Designing a nanobody against methionine sulfoxide reductase MsrA

The target is peptide methionine sulfoxide reductase MsrA, an enzyme that repairs oxidized methionine in proteins. Its site is formed by two helical stretches and the loops that follow them, one region rich in acidic side chains and the other in small and nonpolar ones.

Target sequence: MDKARFAMGCFWGSEAAFRHLPGVTATTVGYSGGSTVDPTYKQVCSNRTGHAETVEVEFDPGVVSYEKLLDVFWENHDPTTLDRQGPDVGSQYRSAIFYLTPAQEAAARASKQALETSGALHRPVVTTITPAAPFYRAEEYHQQYLEKNGMAACHMPSR

Starting nanobody: EVQLVESGGGLVQPGGSLRLSCAASGRTDSISITGWFRQAPGQEREFVALILIAIGITDYSDSAKGRFTISRDNAKNTVYLQMNSLKPEDTGVYFCAALSSLRRGYDYWGQGTQVTVSS

Co-folded model of the target and the binder:
Amino acid sequence: MDKARFAMGCFWGSEAAFRHLPGVTATTVGYSGGSTVDPTYKQVCSNRTGHAETVEVEFDPGVVSYEKLLDVFWENHDPTTLDRQGPDVGSQYRSAIFYLTPAQEAAARASKQALETSGALHRPVVTTITPAAPFYRAEEYHQQYLEKNGMAACHMPSR
Amino acid sequence: EVQLVESGGGLVQPGGSLRLSCAASGRTDSISITGWFRQAPGQEREFVALILIAIGITDYSDSAKGRFTISRDNAKNTVYLQMNSLKPEDTGVYFCAALSSLRRGYDYWGQGTQVTVSS
Repeated sequence: MDKARFAMGCFWGSEAAFRHLPGVTATTVGYSGGSTVDPTYKQVCSNRTGHAETVEVEFDPGVVSYEKLLDVFWENHDPTTLDRQGPDVGSQYRSAIFYLTPAQEAAARASKQALETSGALHRPVVTTITPAAPFYRAEEYHQQYLEKNGMAACHMPSR
Repeated sequence: EVQLVESGGGLVQPGGSLRLSCAASGRTDSISITGWFRQAPGQEREFVALILIAIGITDYSDSAKGRFTISRDNAKNTVYLQMNSLKPEDTGVYFCAALSSLRRGYDYWGQGTQVTVSS
């Protein structure tokens, strides 16, 4: 089993985008890319920790490729808005790929370049591609939030 | 394998409104983005608006922002462009376009619907 980490806005919706994809064996939502250790959700929402809301996807590479996970990533958020995702404003909602291996870095950079050259989007892609930093699992009530609550909404309450 | 049909164009006075529809058929589950483009006589085709089908996130050209609204009805496989406060500069043929692969861009195009804004 391999792992992949993506920040693509509110992690409730991020998890939902991957959780039932064939070949995905587990999803975990958390915080990554910032400077503080073991942050709480409230601390991350201050926008002073530098952490992004991040989904970690565990997958069977014999069933689903990292490149397919990248396609899901690009198709399920707006990667053109710096430090925001739709109505959710703040660096915690930024678009980012946290690569775990050199192969993941190469694939991520190639997929970003292909997206930029395709003309599919009106604005430049602002997604950062950086090495994986420590991943901090979010509080249990955040895990599988949409599934547990039967909600159609893909957004965290901003207030 | 995807067909797009625009409707809702017509003649309207400046300041008026129109609602365009883009009905999709065929392999509609493969569509990732639907966009609206327009072409005035003697001009290149230009971007108006797009919507990411899965999540409903939208973007607009500078000329459309604040006046036009793109929306979707996934049950009907239809995307709409509500155009308000229309100006003569909005005159042209409006095309909807769809893509199924972000790497290839817009693969499917409708035949267009004419919008004319004049007194």

All structures and binding outcomes here come from computation, and none is measured. Residues are numbered sequentially along each chain, not by an antibody scheme. Mutations are always in the nanobody, and each variant is compared with the working design, the best so far.

What does R103Y do in CDR3, where the arginine forms a salt bridge with target D71 and rests against A114?

Prediction: Affinity is essentially unchanged, so R103 stays. The tyrosine hydrogen-bonds to target D71 and packs against it, S111 and A114, which may offset the lost charge pair.

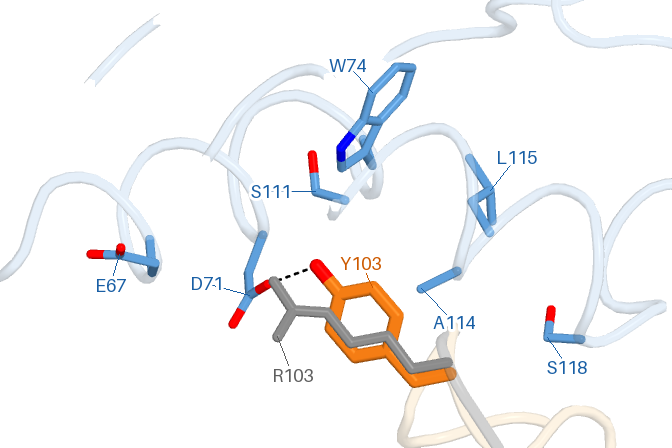
R103Y near target D71, S111 and A114, with the old side chain gray, the new one orange and target residues blue. These views use one predicted model apiece and draw its polar contacts as dashes; the text goes by what most predictions agree on, which may be fewer bonds.

How does Y106I fare, given that this CDR3 tyrosine lies against target A120 and hydrogen-bonds to its backbone?

Prediction: It is expected to reduce affinity and is dropped. No reliable binding pose emerges, but isoleucine probably lacks the reach and polar group needed here.

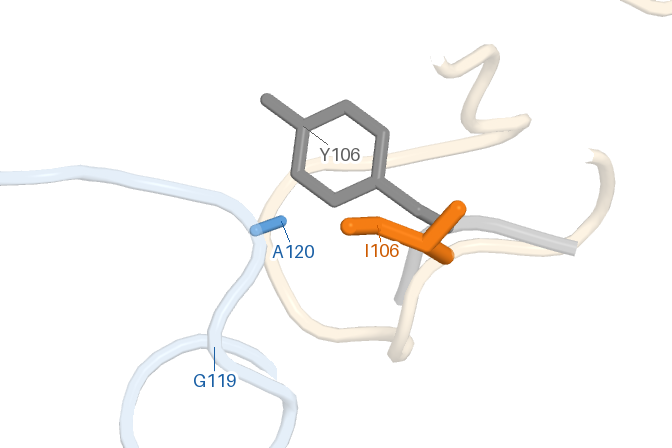
Y106I, overlaid on the earlier design's pose, beside target G119 and A120.

And Y106W, which puts a larger ring in place of that tyrosine at target A120?

Prediction: This is also a predicted loss, with no dependable pose. Aromatic character alone seems insufficient, and Y106 remains.

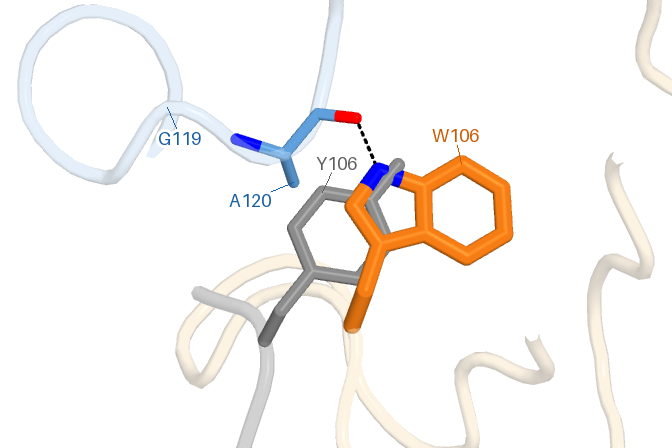
Y106W beside target G119 and A120.

What follows from R104K, at a CDR3 arginine that only grazes target S118?

Prediction: A predicted gain makes this the working design. Lysine also just brushes S118, while nanobody R103 picks up contact with target S111. Any benefit may be indirect, through how the loop sits.

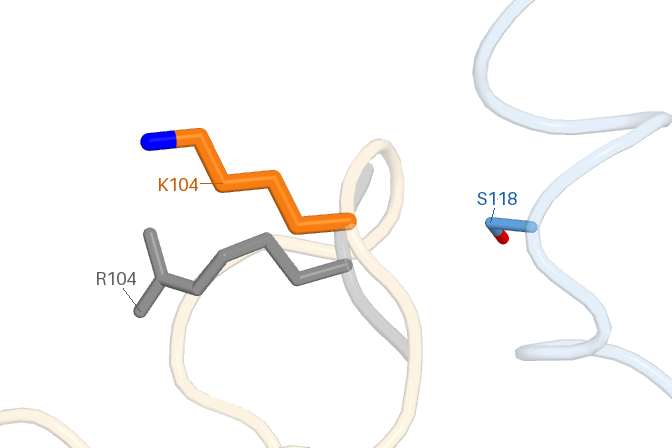
R104K next to target S118.

What about S32R in CDR1, where serine touches and hydrogen-bonds to target E75?

Prediction: The mutation is expected to enhance affinity greatly and is carried forward. Arginine packs against E75 and forms a salt bridge with it, the likely source of the gain. Nanobody L52 also comes against E75, while L102 loses that contact.

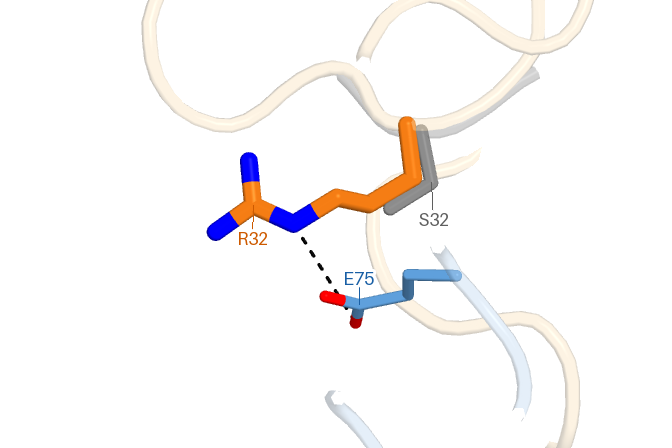
S32R with target E75.

How does R32N compare with the arginine now paired with target E75?

Prediction: The predicted loss is large, and R32 stays. The variant cannot be placed with confidence. Like serine, asparagine is short and neutral, which suggests that length and positive charge matter here.

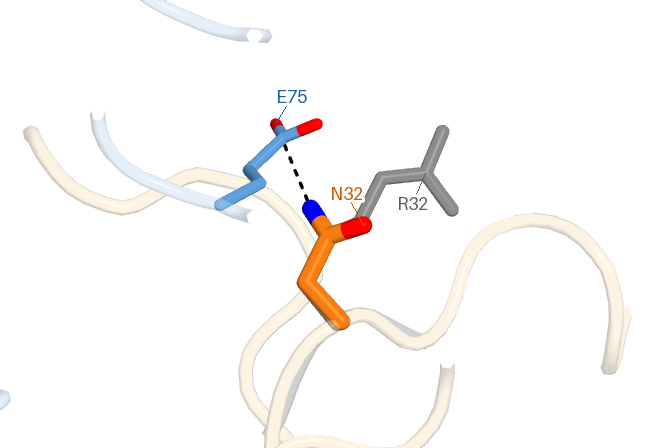
R32N with target E75.

What happens with I57R in CDR2, where isoleucine packs against target D78?

Prediction: Expected affinity hardly moves, and the mutation is not kept. Arginine touches D78 without forming a salt bridge, and nanobody I33 gains contact with target A120. A nearby opposite charge apparently does not guarantee a pairing.

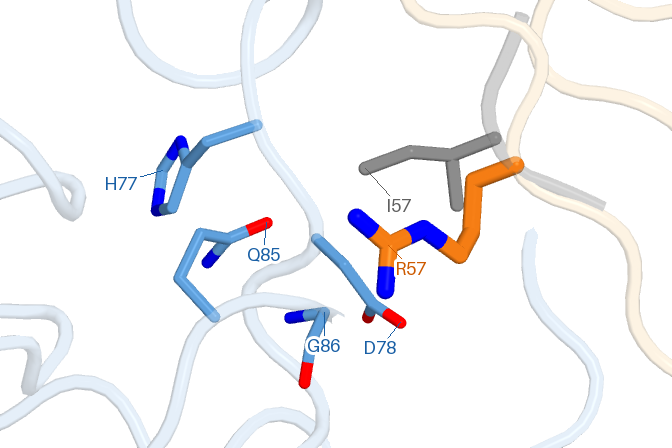
I57R among target H77, D78, Q85 and G86.

What does L102Y+K104T do? In CDR3, L102 nestles against target W74, L115 and A120, with a backbone hydrogen bond to S118, which K104 only skims.

Prediction: The pair is expected to reduce affinity sharply and is discarded, with no trustworthy pose. Tyrosine may be too bulky for the leucine's nonpolar niche, but the two effects cannot be separated.

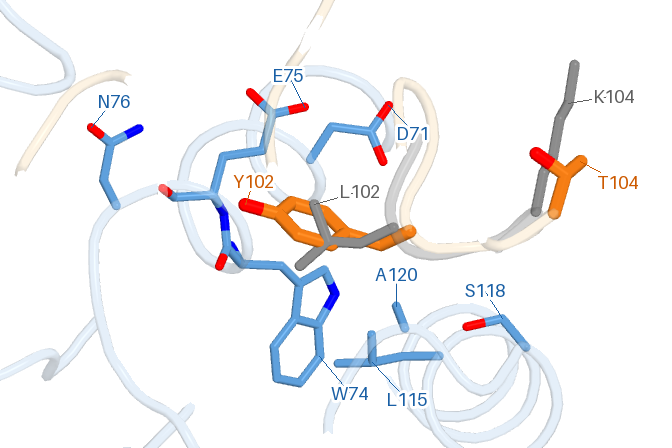
L102Y+K104T, overlaid on the earlier design's pose, near target W74, L115, S118 and A120.

How does R103A fare, replacing the arginine that pairs with target D71 and contacts S111 and A114?

Prediction: A predicted loss leaves R103 in place. Alanine makes only glancing contact with target A114 and S118, and nanobody L102 replaces L52 against target E75. Since tyrosine was tolerated, lost packing is a likelier cause than lost charge alone.

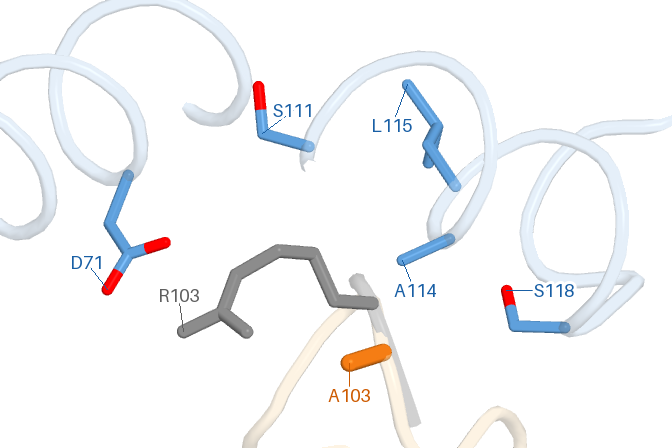
R103A near target D71, A114 and S118.

What comes of I57L, which swaps the isoleucine against target D78 for its isomer?

Prediction: It is expected to enhance affinity and joins the working design. Leucine packs against the same D78, so the contacts do not explain the gain, though its different branching may fit better.

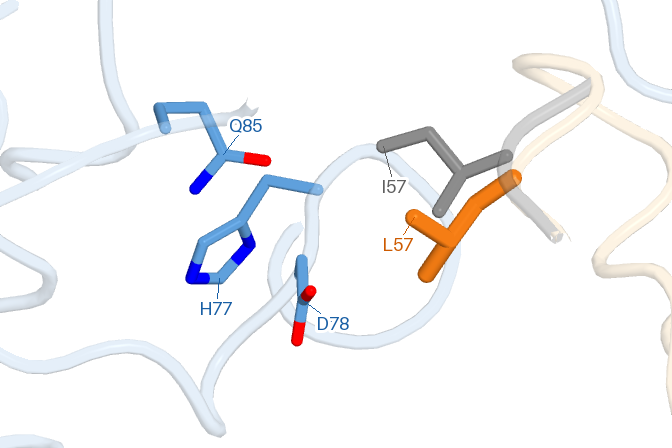
I57L beside target H77, D78 and Q85.

What is the effect of L52N in CDR2, where leucine leans on target E75?

Prediction: Predicted affinity falls steeply, so L52 stays. Asparagine scarcely reaches E75, and nanobody D59 stops packing against target R123. The leucine's nonpolar bulk may help seat CDR2.

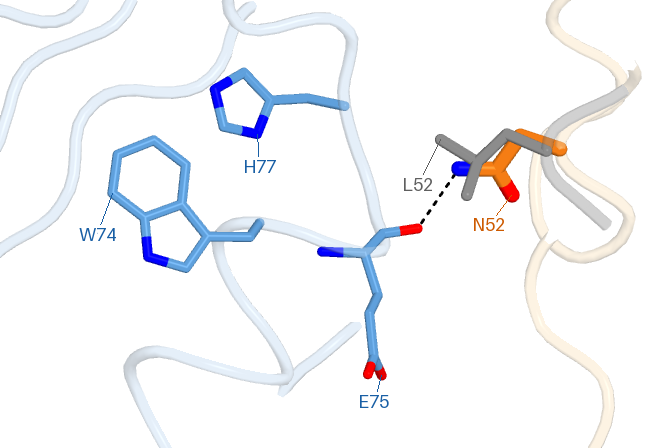
L52N near target W74, E75 and H77.

And L52N+R103T, changing both the leucine on target E75 and the arginine against D71, S111 and A114?

Prediction: This is a predicted loss, milder than with L52N alone, and neither mutation is kept. N52 hydrogen-bonds to the backbone of target E75, T103 packs against A114 and L115, and nanobody R32 no longer sits near the like-charged target K68. The comparison suggests that threonine helps in this background.

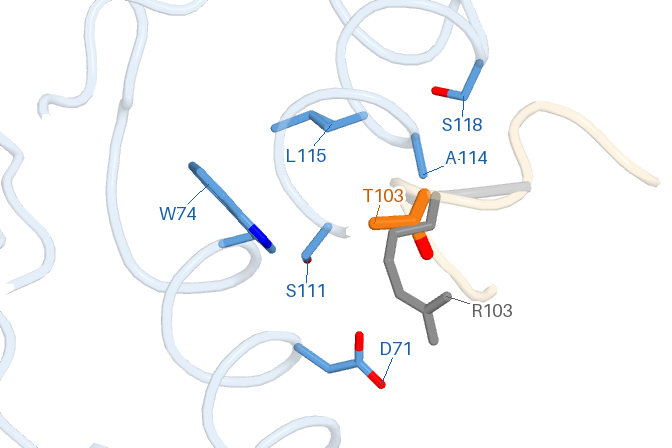
R103T, from L52N+R103T, near target D71, A114 and L115.

What does G105A do at a CDR3 glycine in faint contact with target S118?

Prediction: It is expected to reduce affinity, and glycine is retained. Alanine touches S118 just as lightly, but neighboring Y106 loses both its packing and its hydrogen bond with target A120. Glycine may allow the backbone shape that positions the tyrosine.

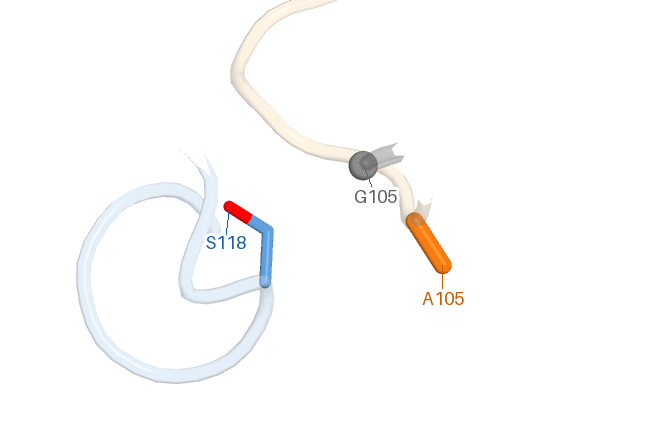
G105A next to target S118.

How does Y106I fare in the present working design, where the tyrosine covers target G119 and A120 and hydrogen-bonds to the A120 backbone?

Prediction: This time the predicted loss is large, again without a reliable pose, and Y106 stays. Gains elsewhere do not appear to make it dispensable.

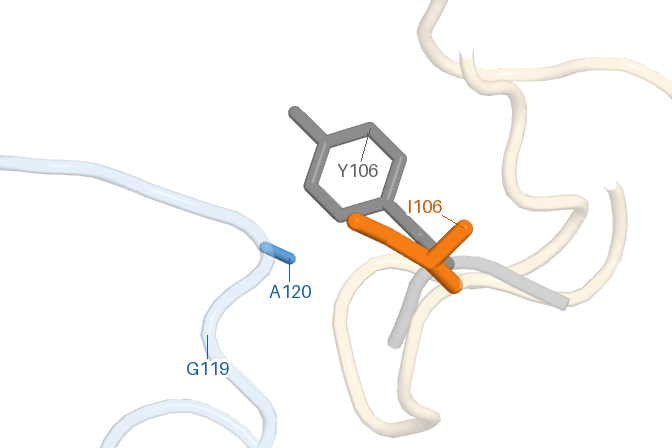
Y106I, overlaid on the earlier design's pose, by target G119 and A120.

What about L99A+R103T in CDR3, where L99 touches target A120 and R103 pairs with D71 while contacting S111 and A114?

Prediction: The combination is expected to enhance affinity and becomes the working design. A99 has no lasting target contact, T103 packs against target A114 and L115, and nanobody L102 regains target E75. Threonine's compact branch may suit this nonpolar helix face, though neither mutation is tested alone and the credit cannot be divided.

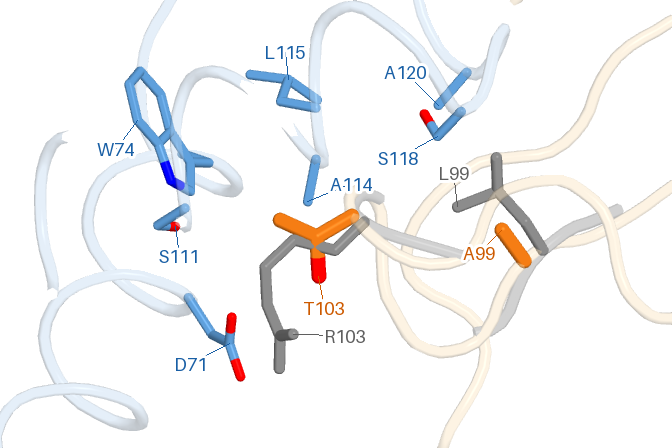
L99A+R103T near target D71, A114, L115 and A120.

The best design overall carries S32R+I57L+L99A+R103T+R104K. Its interface is modelled with confidence, and its predicted affinity is far above that of the start.

Final nanobody: EVQLVESGGGLVQPGGSLRLSCAASGRTDSIRITGWFRQAPGQEREFVALILIAIGLTDYSDSAKGRFTISRDNAKNTVYLQMNSLKPEDTGVYFCAAASSLTKGYDYWGQGTQVTVSS

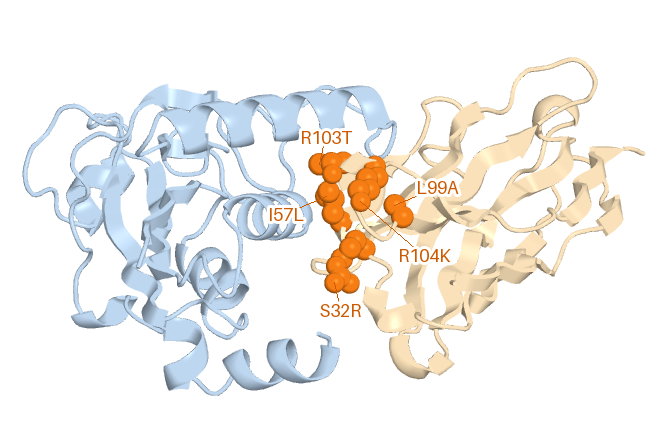
The final complex, with the target pale blue, the nanobody pale orange and side chains that differ from the start as orange spheres.

For this target, the predictions favor a long, positive side chain at nanobody position 32 to pair with target E75, and tyrosine at 106 against target G119 and A120, with glycine before it. They favor leucine at 52 on target E75 and at 57 on D78, and lysine over arginine at 104. Leucine at 102 fills the niche by target W74, L115 and A120, although it is never varied alone. Position 103 seems to need packing on the helix around target A114 more than a salt bridge to D71, and threonine there with alanine at 99 does best. Nanobody F47 on target H122, I55 on N76 and H77, and D59 paired with R123 also support the modelled interface but are untested.

The predictions argue against asparagine at 32 or 52, alanine at 103 or 105, isoleucine or tryptophan at 106, and the pairing of tyrosine at 102 with threonine at 104.